The target is a bacterial Nudix hydrolase domain-containing protein.

Target sequence: MTESKEQEVKIKNCDNKSVGMLIWKDDKLLLIERMKFPFGFAVPAGHVDDHGSFEDAAKEEVQEEVGFEVTNLKLITEGRKENICRRPGGSWHYWKIYQVETKGEIKRSEDETKQAGWFSIDQIRVLTQRTKKYLNGEIPEKKWQESPGLEPVWLEWFNELNIL

Starting minibinder sequence: MKINLSGGIKVIRTVRARFSNGDIKELPVVEFKGKTYYVVVEEPPGKPYYLVALLDLKGDPNSAVKVPPEATDEEKNKKATEKFLPYLERQ

All structures and binding outcomes described here are computed predictions, not measurements.

The first step puts glutamate in place of the binder's Asp60, and the variant ranks worse than the starting design, which serves as the reference until a variant improves on it. Asp60 lies in a loop and only grazes the target's Arg86. The substitution keeps the charge and adds a methylene group, yet the binder is no longer placed with confidence. So faint a contact does not explain the loss.

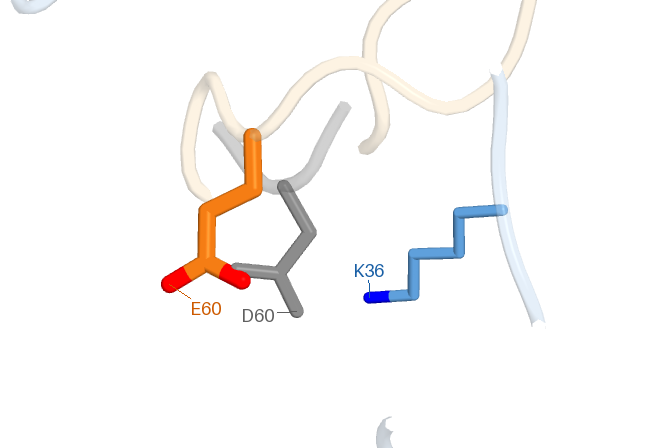
Glutamate (orange) in place of the binder's Asp60 (gray), with the target's Lys36 in blue. Each close-up shows one of several predicted models, with close polar atoms joined by dashes; only those that persist from model to model count as bonds in the text.

Aspartate in place of Glu42, on the binder's third strand, ranks about the same as the reference. The glutamate rests against the target's Pro88 and hydrogen bonds to the backbone of neighbouring Gly89. The shorter aspartate keeps that bond but gives up the proline contact, while binder Tyr49 picks up target Ser91. These changes may offset each other, and Glu42 stays.

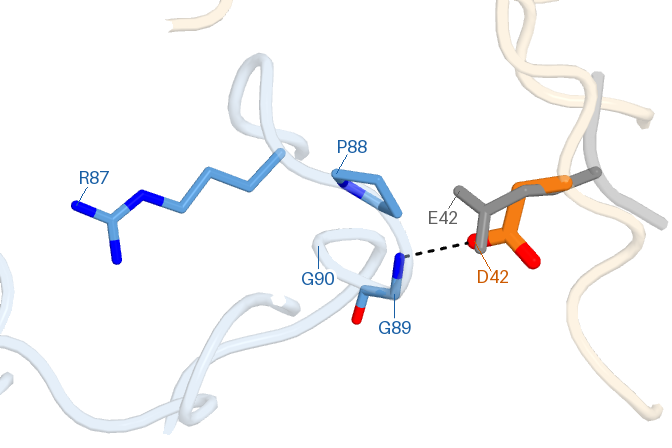
Aspartate in place of Glu42, with the target's Arg87, Pro88, Gly89 and Gly90.

With glutamine in place of Glu42, the design is predicted to bind far worse. The contacts with target Pro88 and Gly89 give way to an uncertain binding mode. Glutamine is nearly the size of glutamate and can still form hydrogen bonds, so the result suggests that the charged carboxylate itself matters.

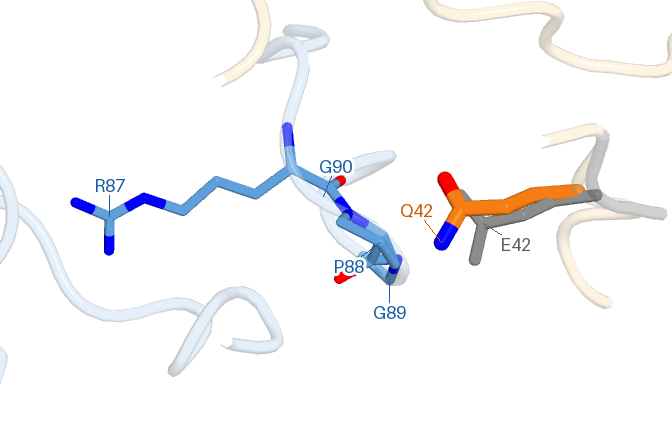
Glutamine in place of Glu42, laid onto the reference's pose, with target residues Arg87 to Gly90.

Leucine in place of Arg16, on the binder's first strand, comes out far behind in the prediction. The arginine lies against the target's Glu8 and forms a salt bridge with it, while its backbone pairs with that of target Val9. Leucine could in principle keep the backbone bond, but it offers no charge to the glutamate. That may be why no reliable complex emerges.

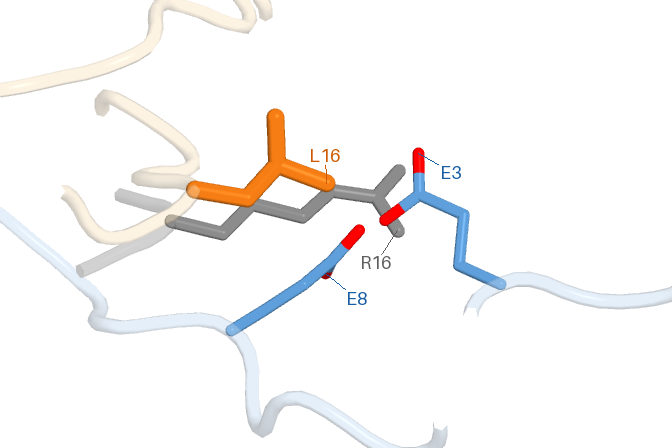
Leucine in place of Arg16, with the target's Glu3 and Glu8.

Glutamine in place of the binder's Asp60 ranks worse. The light touch on target Arg86 cannot be compared with any new contact, because the variant's position is uncertain. Both the charged and the neutral replacement are longer than aspartate, so this loop may prefer a short side chain for its own shape.

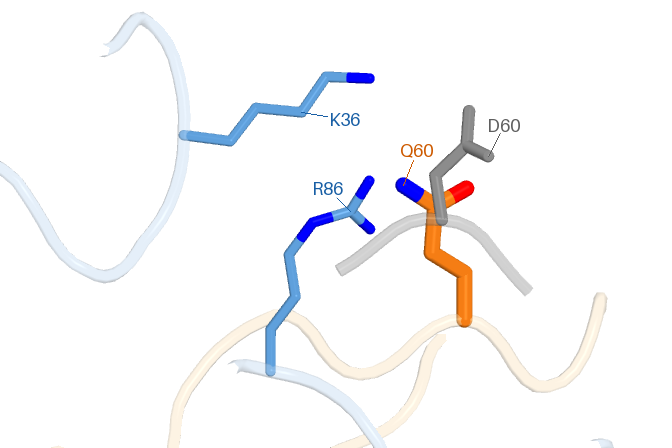
Glutamine in place of Asp60, with the target's Lys36 and Arg86.

The next step, phenylalanine in place of the binder's Glu42, ranks far worse. An aromatic ring cannot supply the side-chain hydrogen bond to target Gly89, and it brings extra bulk to a position beside target Pro88. With no dependable model of the complex, a clash is only a possibility, but the outcome fits a need for the carboxylate.

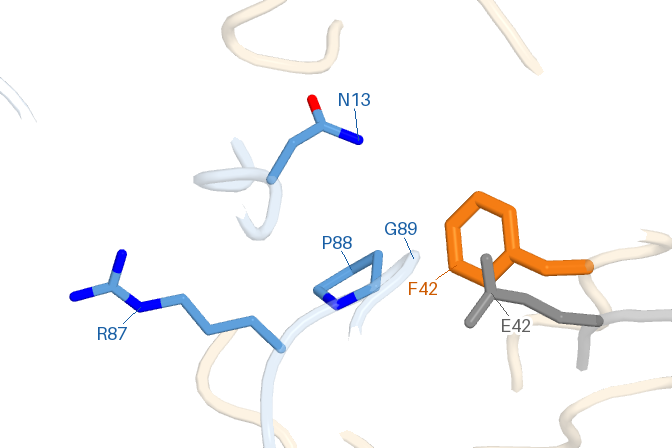
Phenylalanine in place of Glu42, with the target's Asn13, Arg87, Pro88 and Gly89.

Alanine in place of the binder's Arg16 is predicted to bind far worse. A methyl group cannot replace the salt bridge to target Glu8, and the binder finds no clear placement. Since a small and a large nonpolar side chain fare alike, the likely cause is the loss of arginine's charge and reach.

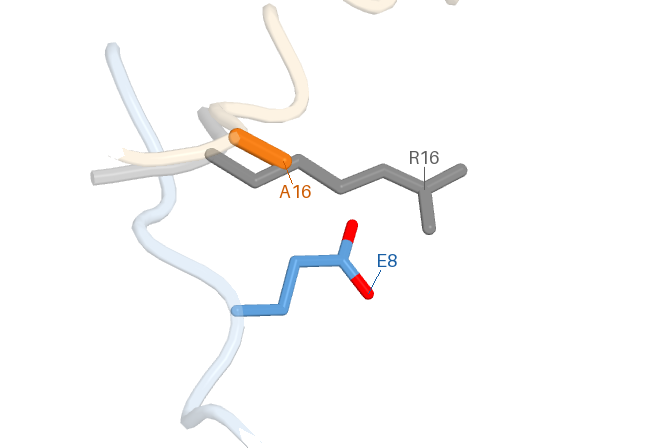
Alanine in place of Arg16, with the target's Glu8.

Isoleucine in place of Glu82, in the binder's helix, leaves the ranking essentially unchanged. Neither side chain makes a lasting contact with the target, which probably explains why so different a residue is tolerated. Elsewhere, binder Tyr49 loses touch with target Ile84 at no evident cost. The substitution is not carried forward.

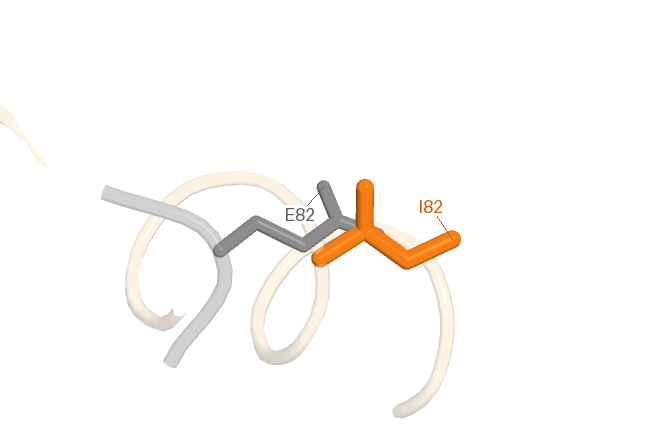
Isoleucine in place of the binder's Glu82, with the old binder laid onto the new pose and no target residue near enough to draw.

Glutamate in place of Pro61, in a binder loop, comes out level with the reference. The proline sits against target Arg86 and hydrogen bonds to it through the binder's backbone. Glutamate bonds backbone to backbone with that arginine and spreads its packing to the adjacent Arg87 and Pro88. Binder Pro86 also gains target Glu141, while binder Tyr49 loses target Ile84. The wider contact brings no net predicted gain, and the reference keeps its proline.

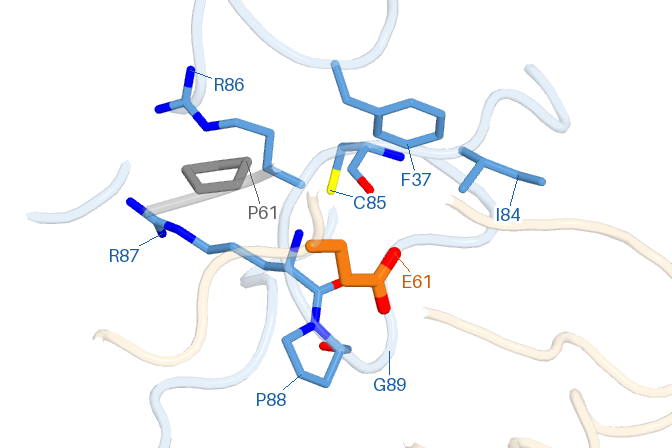
Glutamate in place of Pro61, with the target's Phe37 and the stretch from Ile84 to Gly89.

With histidine in place of Lys47, another binder loop residue, the design falls behind in the prediction. The lysine forms a salt bridge with the target's Glu82, whereas the variant cannot be positioned reliably. Histidine is shorter and mostly uncharged at neutral pH, so it is probably a poor partner for that acid.

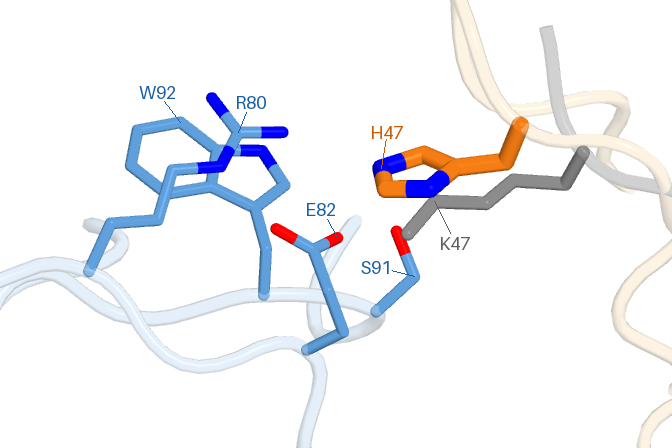
Histidine in place of Lys47, with the target's Arg80, Glu82, Ser91 and Trp92.

Histidine in place of Asn62, on the binder's fifth strand, ranks far worse. The asparagine only brushes the target's Lys36, Phe37 and Arg86, and the histidine variant has no well-defined binding mode. Such marginal contacts do not account for a drop this large.

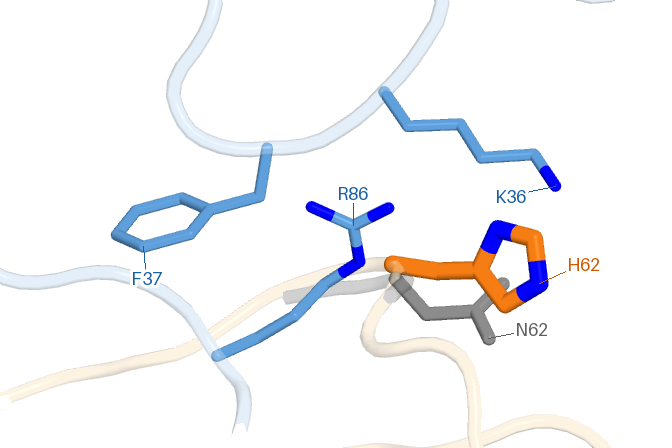
Histidine in place of Asn62, laid onto the reference's pose, with the target's Lys36, Phe37 and Arg86.

Leucine in place of Ser63, the next residue along that strand, is predicted to bind far better. Serine scarcely reaches the target's Phe37 and Arg86, whereas leucine settles against the Phe37 ring. Covering an aromatic surface with a larger nonpolar side chain is the likely source of the gain. It comes even though binder Ala64 loses its own contact with that ring and binder Lys83 loses its salt bridge to target Glu141. This design becomes the reference.

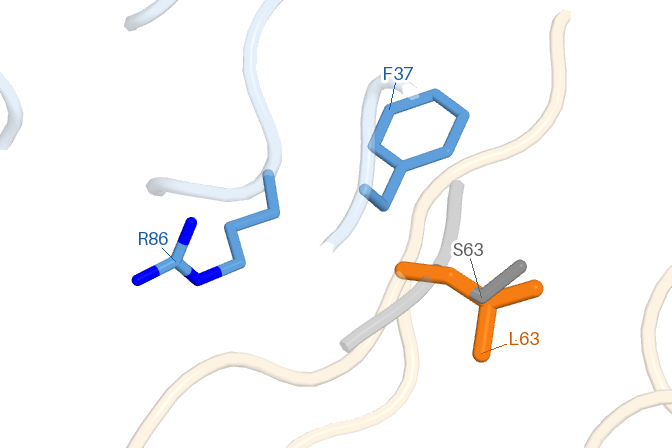
Leucine in place of Ser63, with the target's Phe37 and Arg86.

Tyrosine in place of Phe19, on the binder's first strand, comes out far behind the new reference. Both rings lie against the target's Ile11, Asn13 and Pro88, and binder Ala64 even regains target Phe37, so the contacts do not reveal the cause. One possibility is that the added hydroxyl lacks room or a hydrogen-bonding partner in this partly nonpolar site.

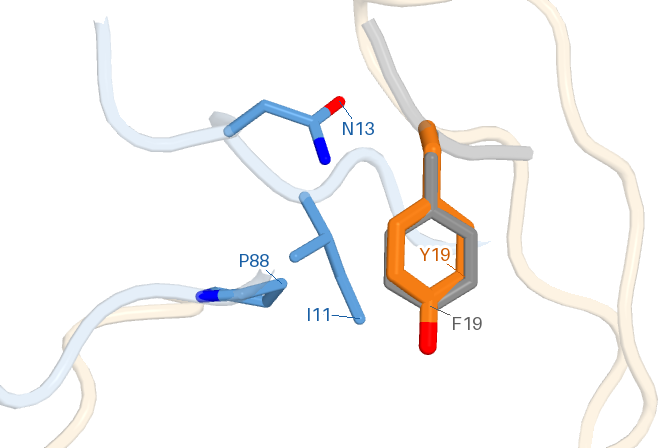
Tyrosine in place of Phe19, with the target's Ile11, Asn13 and Pro88.

Lysine in place of Arg18, on the same strand, makes little difference to the ranking. It keeps arginine's packing against target Glu8 and the backbone pairing with target Val9 and Ile11, but loses the salt bridge to Glu8. That bridge appears dispensable, at least while the position stays positive and binder Arg16 is present. The reference retains Arg18.

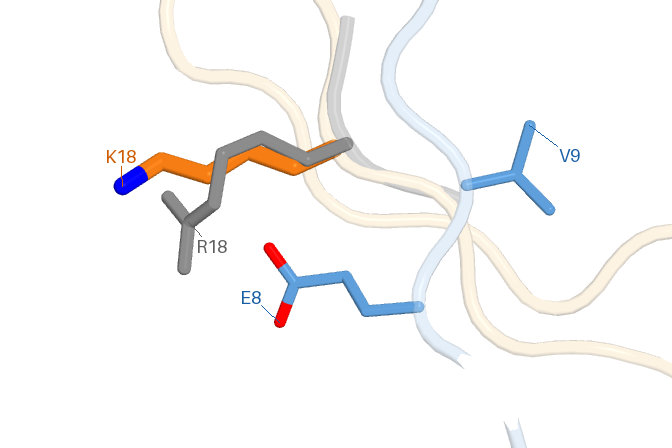
Lysine in place of Arg18, with the target's Glu8 and Val9.

Valine in place of the binder's Pro61 comes out ahead in the prediction. In the current reference, proline touches the target's Arg86 and Arg87. Valine keeps those contacts, reaches target Phe37 as well, and bonds backbone to backbone with Arg86. Glutamate makes that bond too without a gain, which points to the nonpolar contact with Phe37, although the glutamate variant lacks Leu63 and is not an exact comparison.

More distant changes may also contribute. Binder Lys83 recovers its salt bridge with target Glu141, and binder Arg90 is no longer near the like-charged target Lys114. On the other hand, binder Tyr49 and Pro86 lose contact with target Ile84 and Lys142, respectively. Val61 joins Leu63 in the reference.

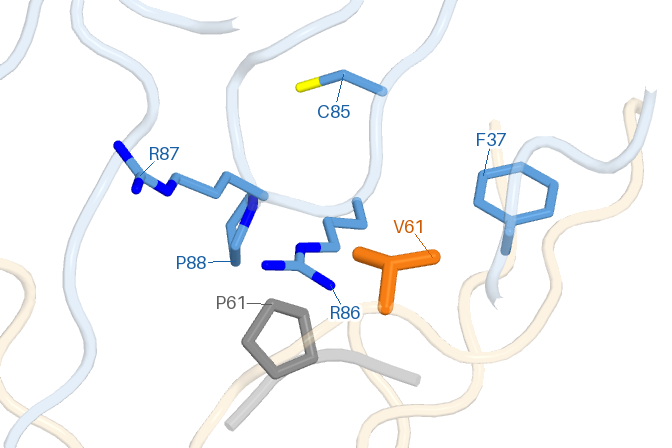
Valine in place of Pro61, with the target's Phe37, Cys85, Arg86, Arg87 and Pro88.

Aspartate in place of Tyr38, on the binder's third strand, is predicted to bind far worse. The tyrosine leans on the target's Val9, which the short aspartate hardly reaches. The substitution probably costs both by removing nonpolar packing and by setting a charge near a hydrophobic side chain.

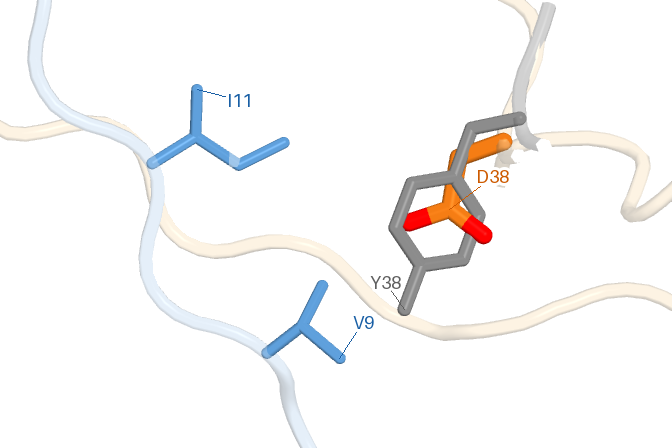
Aspartate in place of Tyr38, with the target's Val9 and Ile11.

With arginine in place of Val15, on the binder's first strand, the design ranks on a par with the reference. Arginine preserves the packing against target Val9 and adds a hydrogen bond to the backbone of target Gln7. The new bond may do little more than repay the cost of ordering a long, flexible side chain. Val15 stays.

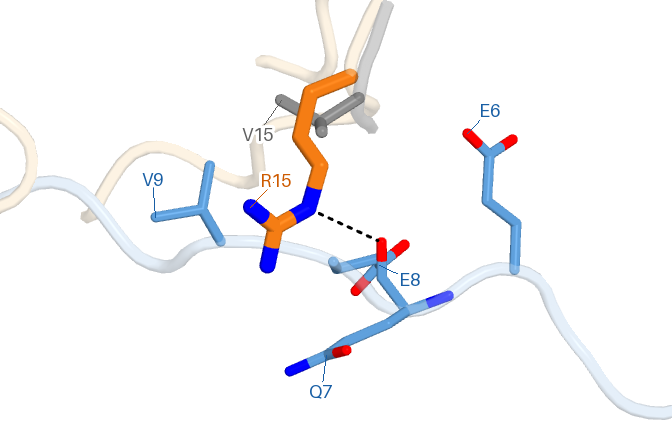
Arginine in place of Val15, with the target's Glu6, Gln7, Glu8 and Val9.

Aspartate in place of Glu42, now in the binder carrying Val61 and Leu63, ranks far worse. As before, it keeps the hydrogen bond to target Gly89 and loses target Pro88. This time the binder's Pro44 and Lys47 also lose their contacts with target Ser91, and Lys47 sits close to the like-charged target Arg80. New packing of binder Ser20 against target Lys12, and of binder Val61 against target Pro88, does not make up the difference. The shorter side chain may unsettle the adjoining loop in this background, which would explain why a substitution that is neutral in the starting design is costly here.

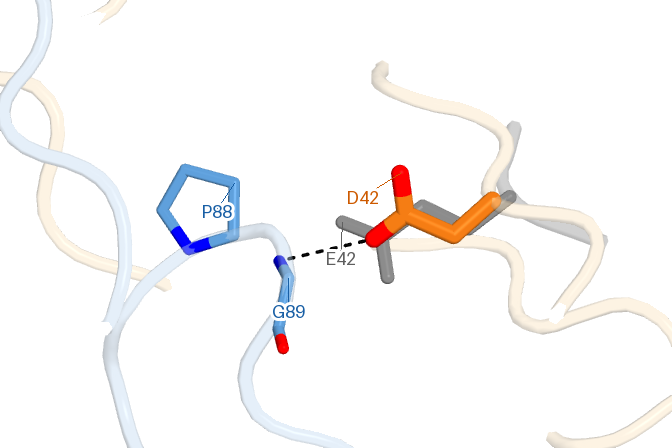
Aspartate in place of Glu42, with the target's Pro88 and Gly89.

The best design overall has valine in place of Pro61 and leucine in place of Ser63. It is predicted to bind far better than the starting design, and its interface is modelled with confidence.

Final minibinder sequence: MKINLSGGIKVIRTVRARFSNGDIKELPVVEFKGKTYYVVVEEPPGKPYYLVALLDLKGDVNLAVKVPPEATDEEKNKKATEKFLPYLERQ

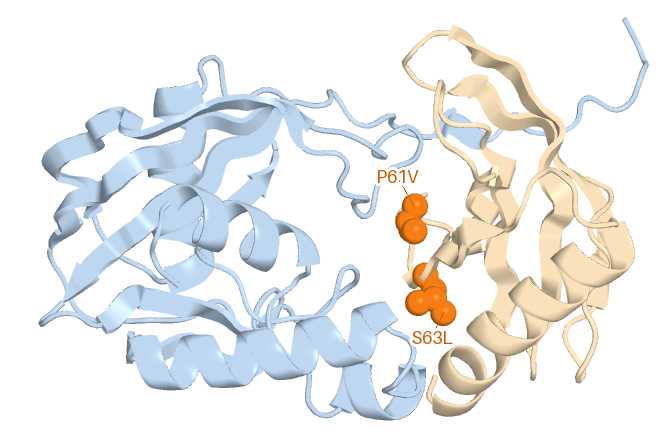
The whole final complex, with the target in pale blue, the binder in pale orange and the side chains of Val61 and Leu63 as orange spheres.

The predictions favor a binder whose Arg16, Arg18 and Ser20 pair through their backbones with the target strand at Val9 and Ile11, with binder Ser20 and Asn21 hydrogen bonding to target Asn13. Nonpolar packing surrounds this pairing: binder Val15 and Tyr38 meet target Val9, and binder Phe19 and Leu55 meet target Ile11. The improvements come from aliphatic side chains beside the target's Phe37, chiefly leucine at binder position 63 and then valine at 61, which also lies against the target's Arg86 and Arg87. Among the binder's charged residues, the predictions favor arginine at 16 for target Glu8, lysine at 47 for target Glu82, and a full-length glutamate at 42 for target Pro88 and Gly89. The binder's helix adds salt bridges from Lys83 and Arg90 to target Glu141 and Glu146, though no substitution tests them directly.

On the binder, the predictions disfavor nonpolar residues at 16, a ring hydroxyl at 19, a short acid at 38 and uncharged residues at 42, where even aspartate is tolerated only in the starting background. They also disfavor histidine at 47 or 62 and the longer glutamate or glutamine at 60, even though positions 60 and 62 have little contact with the target. Arginine at 15, lysine at 18 and isoleucine at 82 are tolerated but bring no predicted gain.